# Mutating a minibinder against a Lactiplantibacillus PemK/MazF family toxin

The target is a type II toxin-antitoxin system PemK/MazF family toxin from Lactiplantibacillus.

Target sequence: MNEDSKTVKLTNWNNVKIKYANAAIVDDTTINQRRNAIKNDNARELVFQKNIYWADLGENIGHELNKIRPVLVVSKNIYNRTGNVVVIPLSTGPVLANKHMLNCWYKLYKRTYPQLERDSILKTEAIRSISIERLTNSKDISPSETDVSNIVSVCHVNSQDWKRIQGKIKYLIN

Starting binder: MDEFIKHVLRNALPDDDPDAIEYALDYLRRLFSPDELEYLARRLVREHGYSPRAFRRFRRLARQ

A model of the two together, with the target as the first chain:
């Protein structure tokens, strides 16, 4: 990707960010509106640890990850009510490029998680906080669009993988 | 509603995770009465085959 193409992507992403900022959930939403959102499968506020969701990471800097992609929510549920969640993104790039695996990476197999499009790598070094406003139900639907329904995870990570992923996170900083 | 509740149960049932149940109930109690939550829980057992044991804990906490 040349620098002119990256500049265009960053400029476009800035415009999208303005839309997210303008569409942020208003705290004075009535109880009836919230009840109706849940009844119509349009509630976005309850995000669970150990689950993979689609998230719009947008366009970022350098080797940071971009695009709508799967992310694993690693923050404990008690911290996930703040409007932000801590996530580790998934990438297929290392798998497709036959690249050397970093020790902090963890592979998730499509055979284990059929909801994934393909085998993917959790890149623990790309751990970050994101707003729940970035969450969406598919790679093809930006959260900035008006028809985003209630946020449902792609899949739940099993106990064995979760234990090993915690080990990879510790390995990153220990 | 059904996809949302399935999502909650998916997080709670494999590990009998009281943290996930409490997290969801704290949110739902602010919006729905205990009777409404009981009705929803019974509907899910009847229509989707979820364990009555999991819903017993759900119902007990919903009354608090």
């Amino acid at each position: 990707m040349n620098e002119d193409s990256k500049t265009v992507k960053l400029t476009n992403w800035n415009n999208v960010k303005i839309k997210y900022a303008n569409a942020a959930i208003v705290d004075d939403t009535t109880i009836n509106q919230r009840r109706n959102a849940i009844k119509n499968d349009n509630a976005r506020e309850l995000v669970f640890q150990k689950n993979i969701y689609w998230a719009d990471l947008g366009e970022n800097i350098g080797h940071e990850l971009n695009k709508i992609r799967p992310v694993l929510v690693v923050s404990k549920n008690i911290y996930n009510r703040t409007g932000n969640v801590v996530v580790i993104p998934l990438s297929t790039g290392p798998v497709l490029a036959n690249k050397h695996m970093l020790n902090c990476w963890y592979k998730l197999y499509k055979r284990t998680y059929p909801q994934l499009e393909r085998d993917s790598i959790l890149k623990t070094e790309a751990i970050r906080s994101i707003s729940i406003e970035r969450l969406t139900n598919s790679k093809d639907i930006s959260p900035s669009e008006t028809d985003v329904s209630n946020i449902v995870s792609v899949c739940h990570v099993n106990s064995q993988d979760w234990k090993r992923i915690q080990g990879k996170i510790k390995y990153l900083i220990n | 509603m059904d996809e949302f509740i399935k999502h909650v149960l998916r997080n709670a049932l494999p590990d009998d995770d009281p943290d996930a149940i409490e997290y969801a109930l704290d949110y739902l109690r602010r919006l729905f009465s205990p009777d409404e939550l009981e009705y929803l829980a019974r509907r899910l057992v009847r229509e989707h085959g979820y364990s009555p044991r999991a819903f017993r804990r759900f119902r007990r906490l919903a009354r608090q």

Every structure, and every verdict on whether a mutation helped or hurt binding, was computed rather than measured.

## Val8→Phe, Asp19→Asn, Asp26→Tyr and Glu36→Asp

Applied to the starting binder, these four mutations were predicted to be detrimental to binding. They spanned the first three helices, adding aromatic bulk and reducing negative charge. Neither design settled into a reliable position on the target, so no contacts could explain the difference. The starting binder remained the current lead.

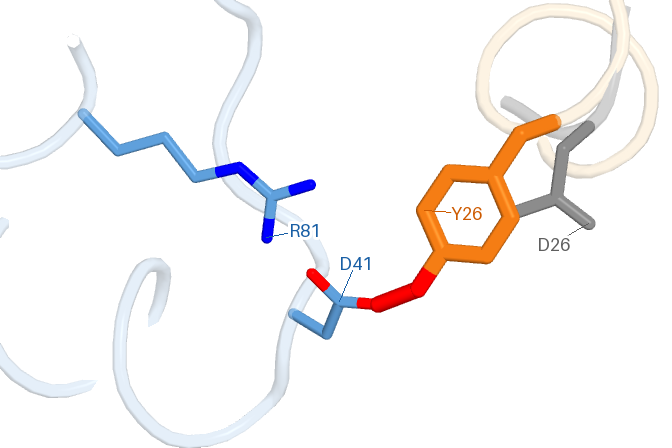
Asp26→Tyr overlaid near the target's Asp41 and Arg81, with the old side chain gray, the new one orange and target residues blue. Dashes in these pictures mark polar contacts in a single prediction; only those that persist from model to model count as bonds in the text.

## Glu3→Arg, Phe4→Tyr and Pro14→Ile

With the current lead as the baseline, this trio in helix 1 greatly raised predicted affinity, and a well-defined complex emerged. Arg3 rested against the target's Val152. Tyr4 nestled among the target's Glu45, Asn150 and Ile151 and hydrogen-bonded to the Leu46 backbone, while Ile14 met the target's His156.

Proline lacks the backbone NH used in helical hydrogen bonding, so replacing it may have steadied the helix while supplying a larger nonpolar surface. No mutation could be credited alone, and all three were carried forward.

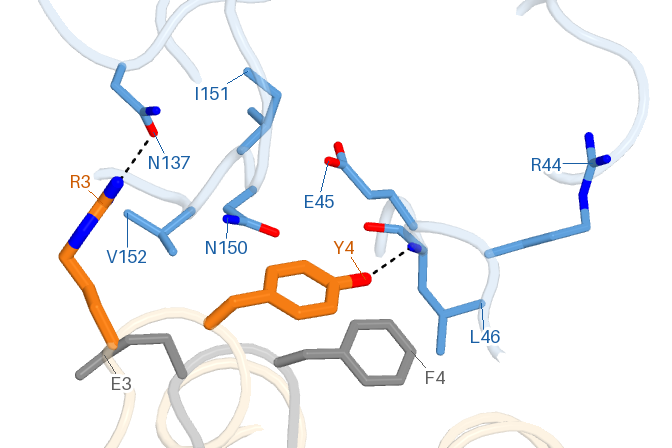
Phe4→Tyr and Glu3→Arg beside the target's Glu45, Leu46, Asn150, Ile151 and Val152.

## Tyr4→Arg, Val8→Met and Tyr23→Phe

Grafting these mutations onto the current lead sharply loosened its predicted grip, leaving no dependable binding position. In the lead, Val8 touched the target's Phe48. Tyr23, in helix 2, lay against the target's Leu46, Val47, Phe48, Asn77 and Arg81 and hydrogen-bonded to the Val47 backbone. Removing its hydroxyl and the ring at position 4 may have weakened both helices' footholds. The lead stood.

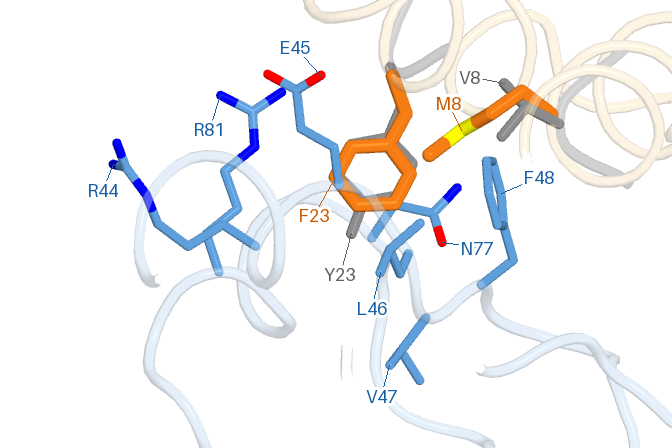
Tyr23→Phe and Val8→Met near the target's Leu46, Val47, Phe48, Asn77 and Arg81.

## His7→Arg, Ile14→Leu and Tyr23→Phe

This variant showed far poorer predicted binding and was dropped. In helix 1, His7 had touched the target's Phe48, Val152 and Ser153 and hydrogen-bonded to Tyr53. Arg7 kept only Phe48, reaching instead for the target's Ser149 backbone. Leu14 still met His156.

The binder shifted, and Phe23 lost the target's Leu46–Phe48 stretch, including the backbone hydrogen bond, and sat against Asn77, Ile78 and Arg81. The compact histidine and the tyrosine hydroxyl may both have helped hold the binder in register.

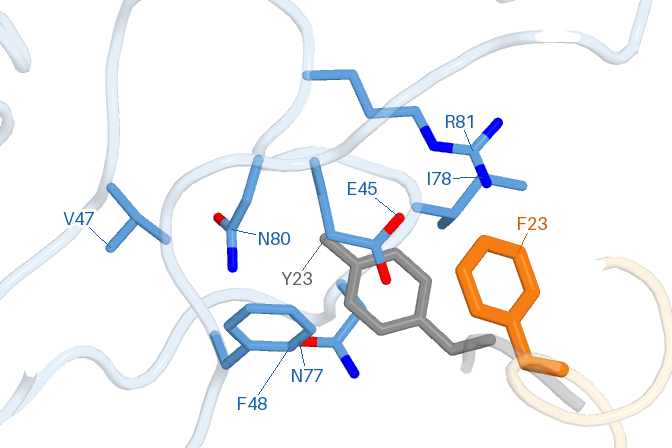
Tyr23→Phe among the target's Val47, Phe48, Asn77, Ile78 and Arg81.

## Arg3→Gln, Ala20→Leu and Leu31→His

In the current lead, these substitutions were predicted to be highly detrimental to binding. Gln3 only grazed the target's Val152, and position 31 in helix 2 stayed clear of the target. Yet Leu20 pressed against the target's Phe48, which alanine had merely brushed, and binder Asp15 gained a salt bridge to the target's Lys50. The contacts did not explain so large a decline, and the lead was kept.

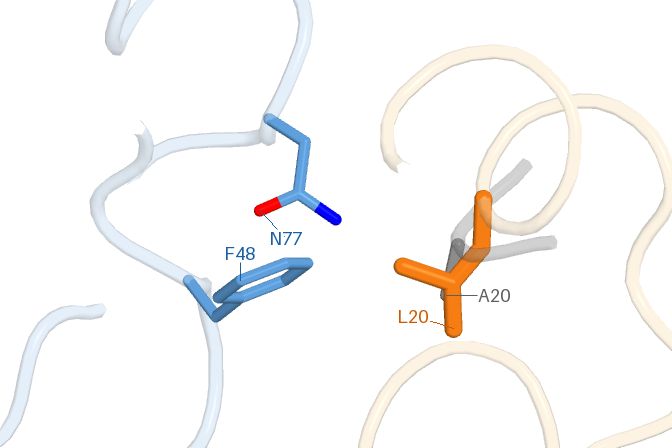
Ala20→Leu beside the target's Phe48 and Asn77.

## Arg3→Ile, Asn11→Asp and Ala20→Ile

Relative to the current lead, this combination lowered predicted affinity steeply, and its placement became uncertain. Asn11, in helix 1, had leaned on the target's Phe48 and hydrogen-bonded to Asn51. Aspartate has a similar shape, but its side chain is charged and cannot donate a hydrogen bond, which may suit this spot poorly. Ile20 might also have crowded Phe48. None was retained.

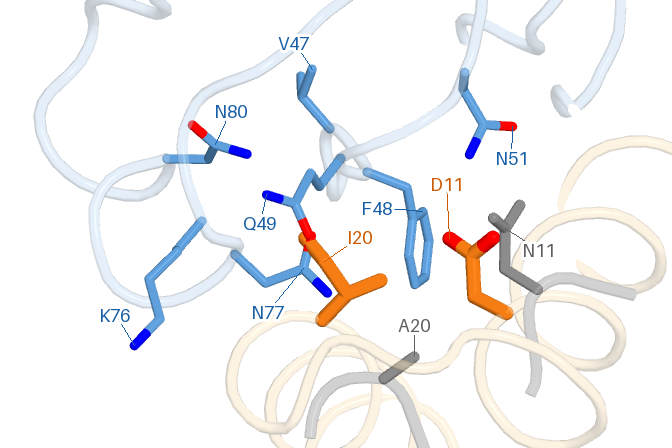
Asn11→Asp and Ala20→Ile overlaid near the target's Phe48, Asn51 and Asn77.

## Tyr4→Arg, Asp15→Lys and Leu31→Ile

Adding these mutations greatly weakened the current lead's predicted hold, with no convincing complex. Arginine again replaced the ring beside the target's Ile151, and lysine reversed the charge of Asp15, a loop residue that had hydrogen-bonded to the target's Ser159. Either could have mattered, whereas Leu31 had no lasting target contact to lose. The lead was unchanged.

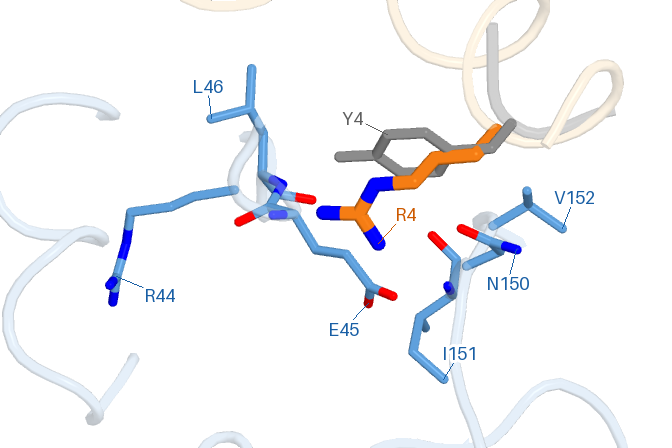
Tyr4→Arg overlaid near the target's Glu45, Leu46, Asn150 and Ile151.

## Asp2→Glu, Arg3→Glu, Tyr4→Phe and Arg59→Lys

This variant showed better predicted binding and became the current lead. Phe4 gave up tyrosine's backbone hydrogen bond and its contact with the target's Glu45, but fitted among Leu46, Asn150, Ile151 and Val152, a largely nonpolar patch that plausibly suits a plain ring. Glu3 only skimmed Val152, and position 2 near the N-terminus and position 59 in helix 4 remained off the interface.

Positions 3 and 4 were now back to their starting residues. That suggested Ile14 had mattered in the earlier gain, although it was never tested alone.

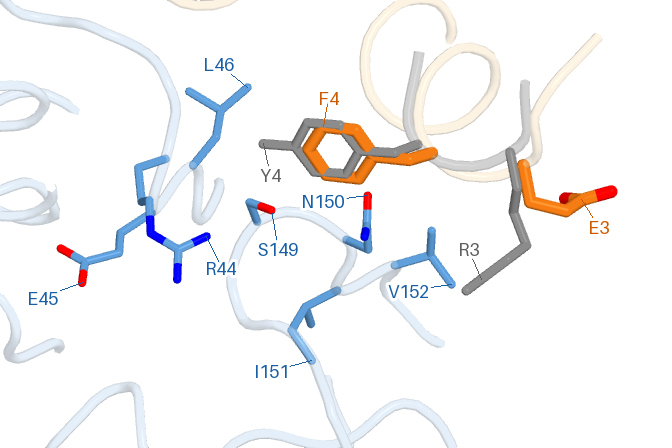
Tyr4→Phe and Arg3→Glu beside the target's Leu46, Asn150, Ile151 and Val152.

## Phe4→Leu, Asp17→Gln and Tyr27→Gln

Applied to the new lead, these changes were predicted to harm binding severely, and no reliable arrangement emerged. Asp17, in the loop after helix 1, had formed a salt bridge with the target's Lys50, which neutral glutamine cannot do. Tyr27, in helix 2, had covered the target's Ala43 and Leu46. Losing that charge along with both rings probably removed too much, and the variant was set aside.

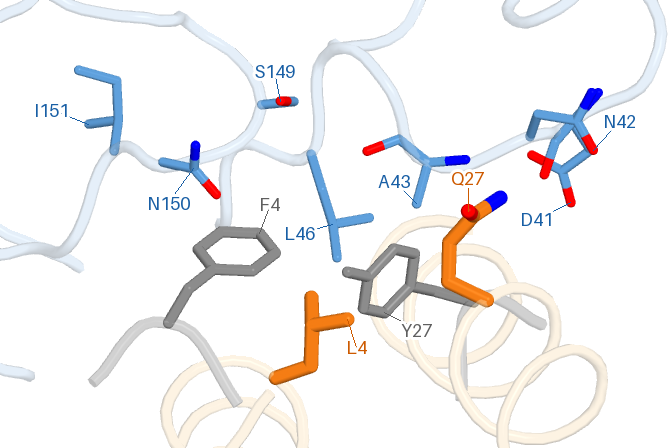
Phe4→Leu and Tyr27→Gln overlaid near the target's Ala43, Leu46, Asn150 and Ile151.

## Glu3→Leu, Asn11→Gln and Asp26→Arg

Against the current lead, this set cut predicted affinity sharply and left the binder's position unresolved. Glutamine kept Asn11's amide but lengthened its reach, perhaps overshooting the target's Asn51. In helix 2, Asp26 had lain just within reach of the target's Arg81, so Arg26 risked repulsion. Glu3 had made little contact. The lead stayed.

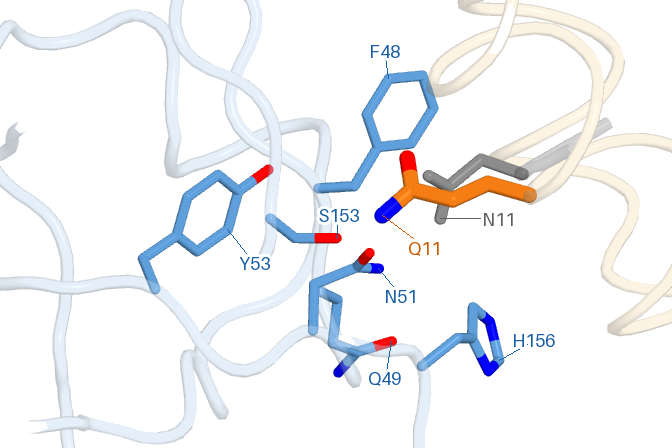
Asn11→Gln overlaid near the target's Phe48, Asn51 and Tyr53.

## Phe4→Thr, Asn11→His, Asp15→Ala and Arg30→Tyr

Grafted onto the current lead, these mutations greatly loosened its predicted grip, with no clear binding mode. Threonine was probably too small to replace Phe4, and histidine altered the group facing the target's Asn51. Arg30, in helix 2, had hydrogen-bonded to the target's Asn40 backbone, a job suited to its long, flexible side chain. Asp15's contacts were only marginal in this lead, which was retained.

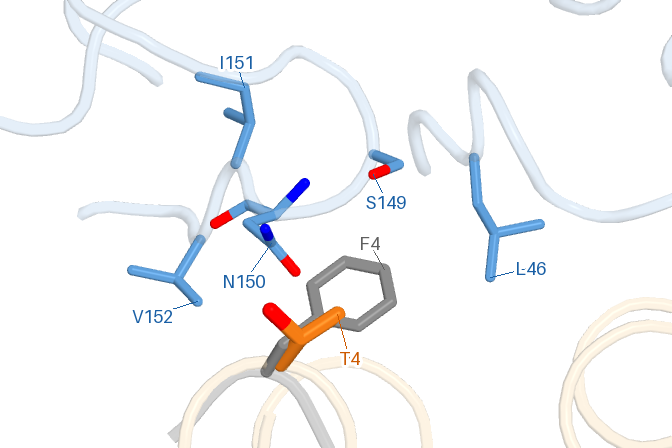
Phe4→Thr overlaid near the target's Leu46, Asn150, Ile151 and Val152.

## Phe4→Ala, Asp15→Trp and Asp19→Gly

This variant showed much poorer predicted binding and was discarded. Ala4 only brushed the target's Ser149, Asn150 and Val152, losing Leu46 and Ile151. Trp15 gained packing against the target's His156, apparently too little to compensate. Gly19 lost a faint contact with the target's Asn77, and its flexibility may have destabilized helix 2.

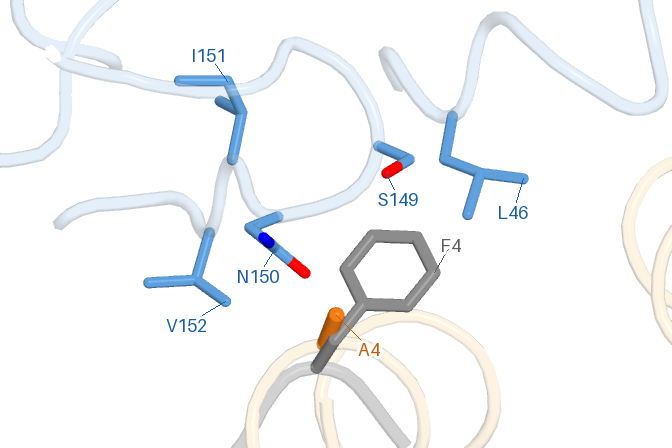
Phe4→Ala beside the target's Leu46, Ser149, Asn150, Ile151 and Val152.

## Asn11→Tyr, Tyr27→Leu and Arg30→His

In the current lead, this trio was predicted to be very damaging to binding, and its placement was unreliable. Tyrosine may have been too bulky between the target's Phe48 and Asn51. Leu27 offered less surface for the target's Ala43 and Leu46, and His30 may have fallen short of the Asn40 backbone. None was carried forward.

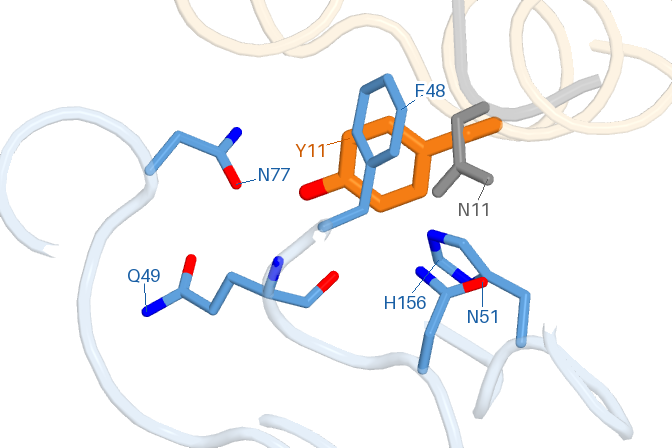
Asn11→Tyr overlaid near the target's Phe48, Asn51 and His156.

## Phe4→Lys, Leu25→Tyr and Gly49→Ala

With the current lead as the baseline, these mutations lowered predicted affinity by a wide margin. Lys4 hydrogen-bonded to the backbone of the target's Leu46 and Ile151 but lost the ring's packing, and binder Asp19 gained hydrogen bonds to the target's Asn77. Polar contacts seemed a poor trade for nonpolar burial, though Tyr25 and Ala49, both off the interface, could have affected the fold. The lead held.

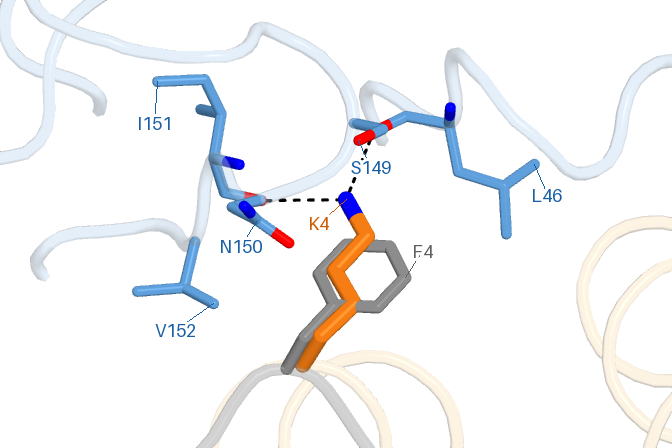
Phe4→Lys beside the target's Leu46, Asn150 and Ile151.

## Glu2→Leu, Glu3→His, Val8→Ile and Tyr27→Phe

Introducing these mutations greatly weakened the current lead's predicted hold and gave no trustworthy complex. Val8 had fitted against the target's Leu46 and Phe48, where isoleucine might be cramped. Phe27 lacked only a hydroxyl that had made no hydrogen bond to the target, and both glutamates were peripheral. The contacts left the size of the loss unexplained, and the lead remained.

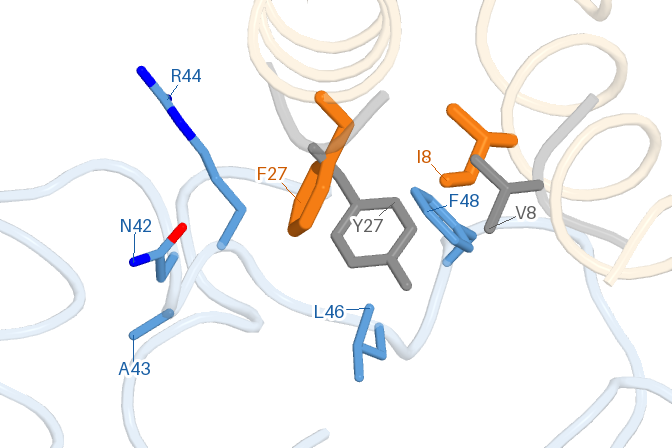
Tyr27→Phe and Val8→Ile near the target's Ala43, Leu46 and Phe48.

## Phe4→Gln, His7→Ile, Asn11→Asp and Tyr23→Val

This variant showed far poorer predicted binding, had no settled position and was rejected. All four mutations struck central contacts. Isoleucine could not reproduce His7's hydrogen bonds to the target's Tyr53 and Ser153, Asp11 put a charge beside Phe48, and positions 4 and 23 lost their rings. The effects could not be separated.

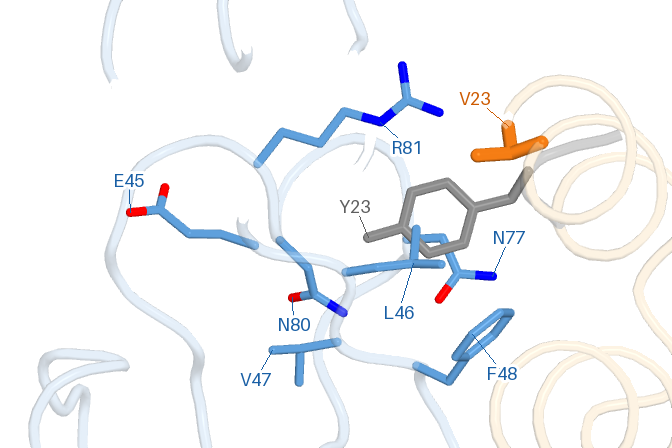
Tyr23→Val overlaid near the target's Leu46, Val47, Phe48, Asn77 and Arg81.

## What the target wants from a binder

The best design came from the Asp2→Glu, Arg3→Glu, Tyr4→Phe and Arg59→Lys variant. It differed from the start only by Asp2→Glu, Pro14→Ile and Arg59→Lys, yet had a confidently modelled interface and far better predicted binding.

Final binder: MEEFIKHVLRNALIDDDPDAIEYALDYLRRLFSPDELEYLARRLVREHGYSPRAFRRFKRLARQ

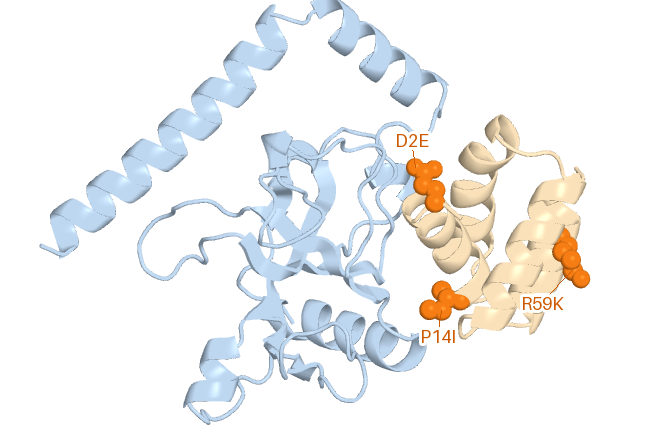
The final complex, with the target pale blue, the binder pale orange and side chains that differ from the start as orange spheres.

Because mutations always came in groups, the preferences at single positions are inferences. In helix 1, the predictions favored an aromatic ring at position 4, with phenylalanine in the best design, against the target's Leu46, Ile151 and Val152. They also favored His7 for hydrogen bonds to Tyr53 and Ser153, a compact Val8 beside Phe48, a short neutral Asn11 for Asn51, and nonpolar Ile14 against His156.

Further along, they favored acidic Asp17 opposite the target's Lys50, Tyr23 with its hydroxyl available to the Val47 backbone, Tyr27 over Ala43 and Leu46, and Arg30 reaching the Asn40 backbone. Small Ala24, never varied, completed the packing around Phe48.

The predictions argued against non-aromatic residues at position 4, charge or extra bulk at 11, larger side chains at 8 and 20, and removing Tyr23's hydroxyl. New contacts at the edges did not rescue variants that gave up the packing around the target's Leu46 and Phe48.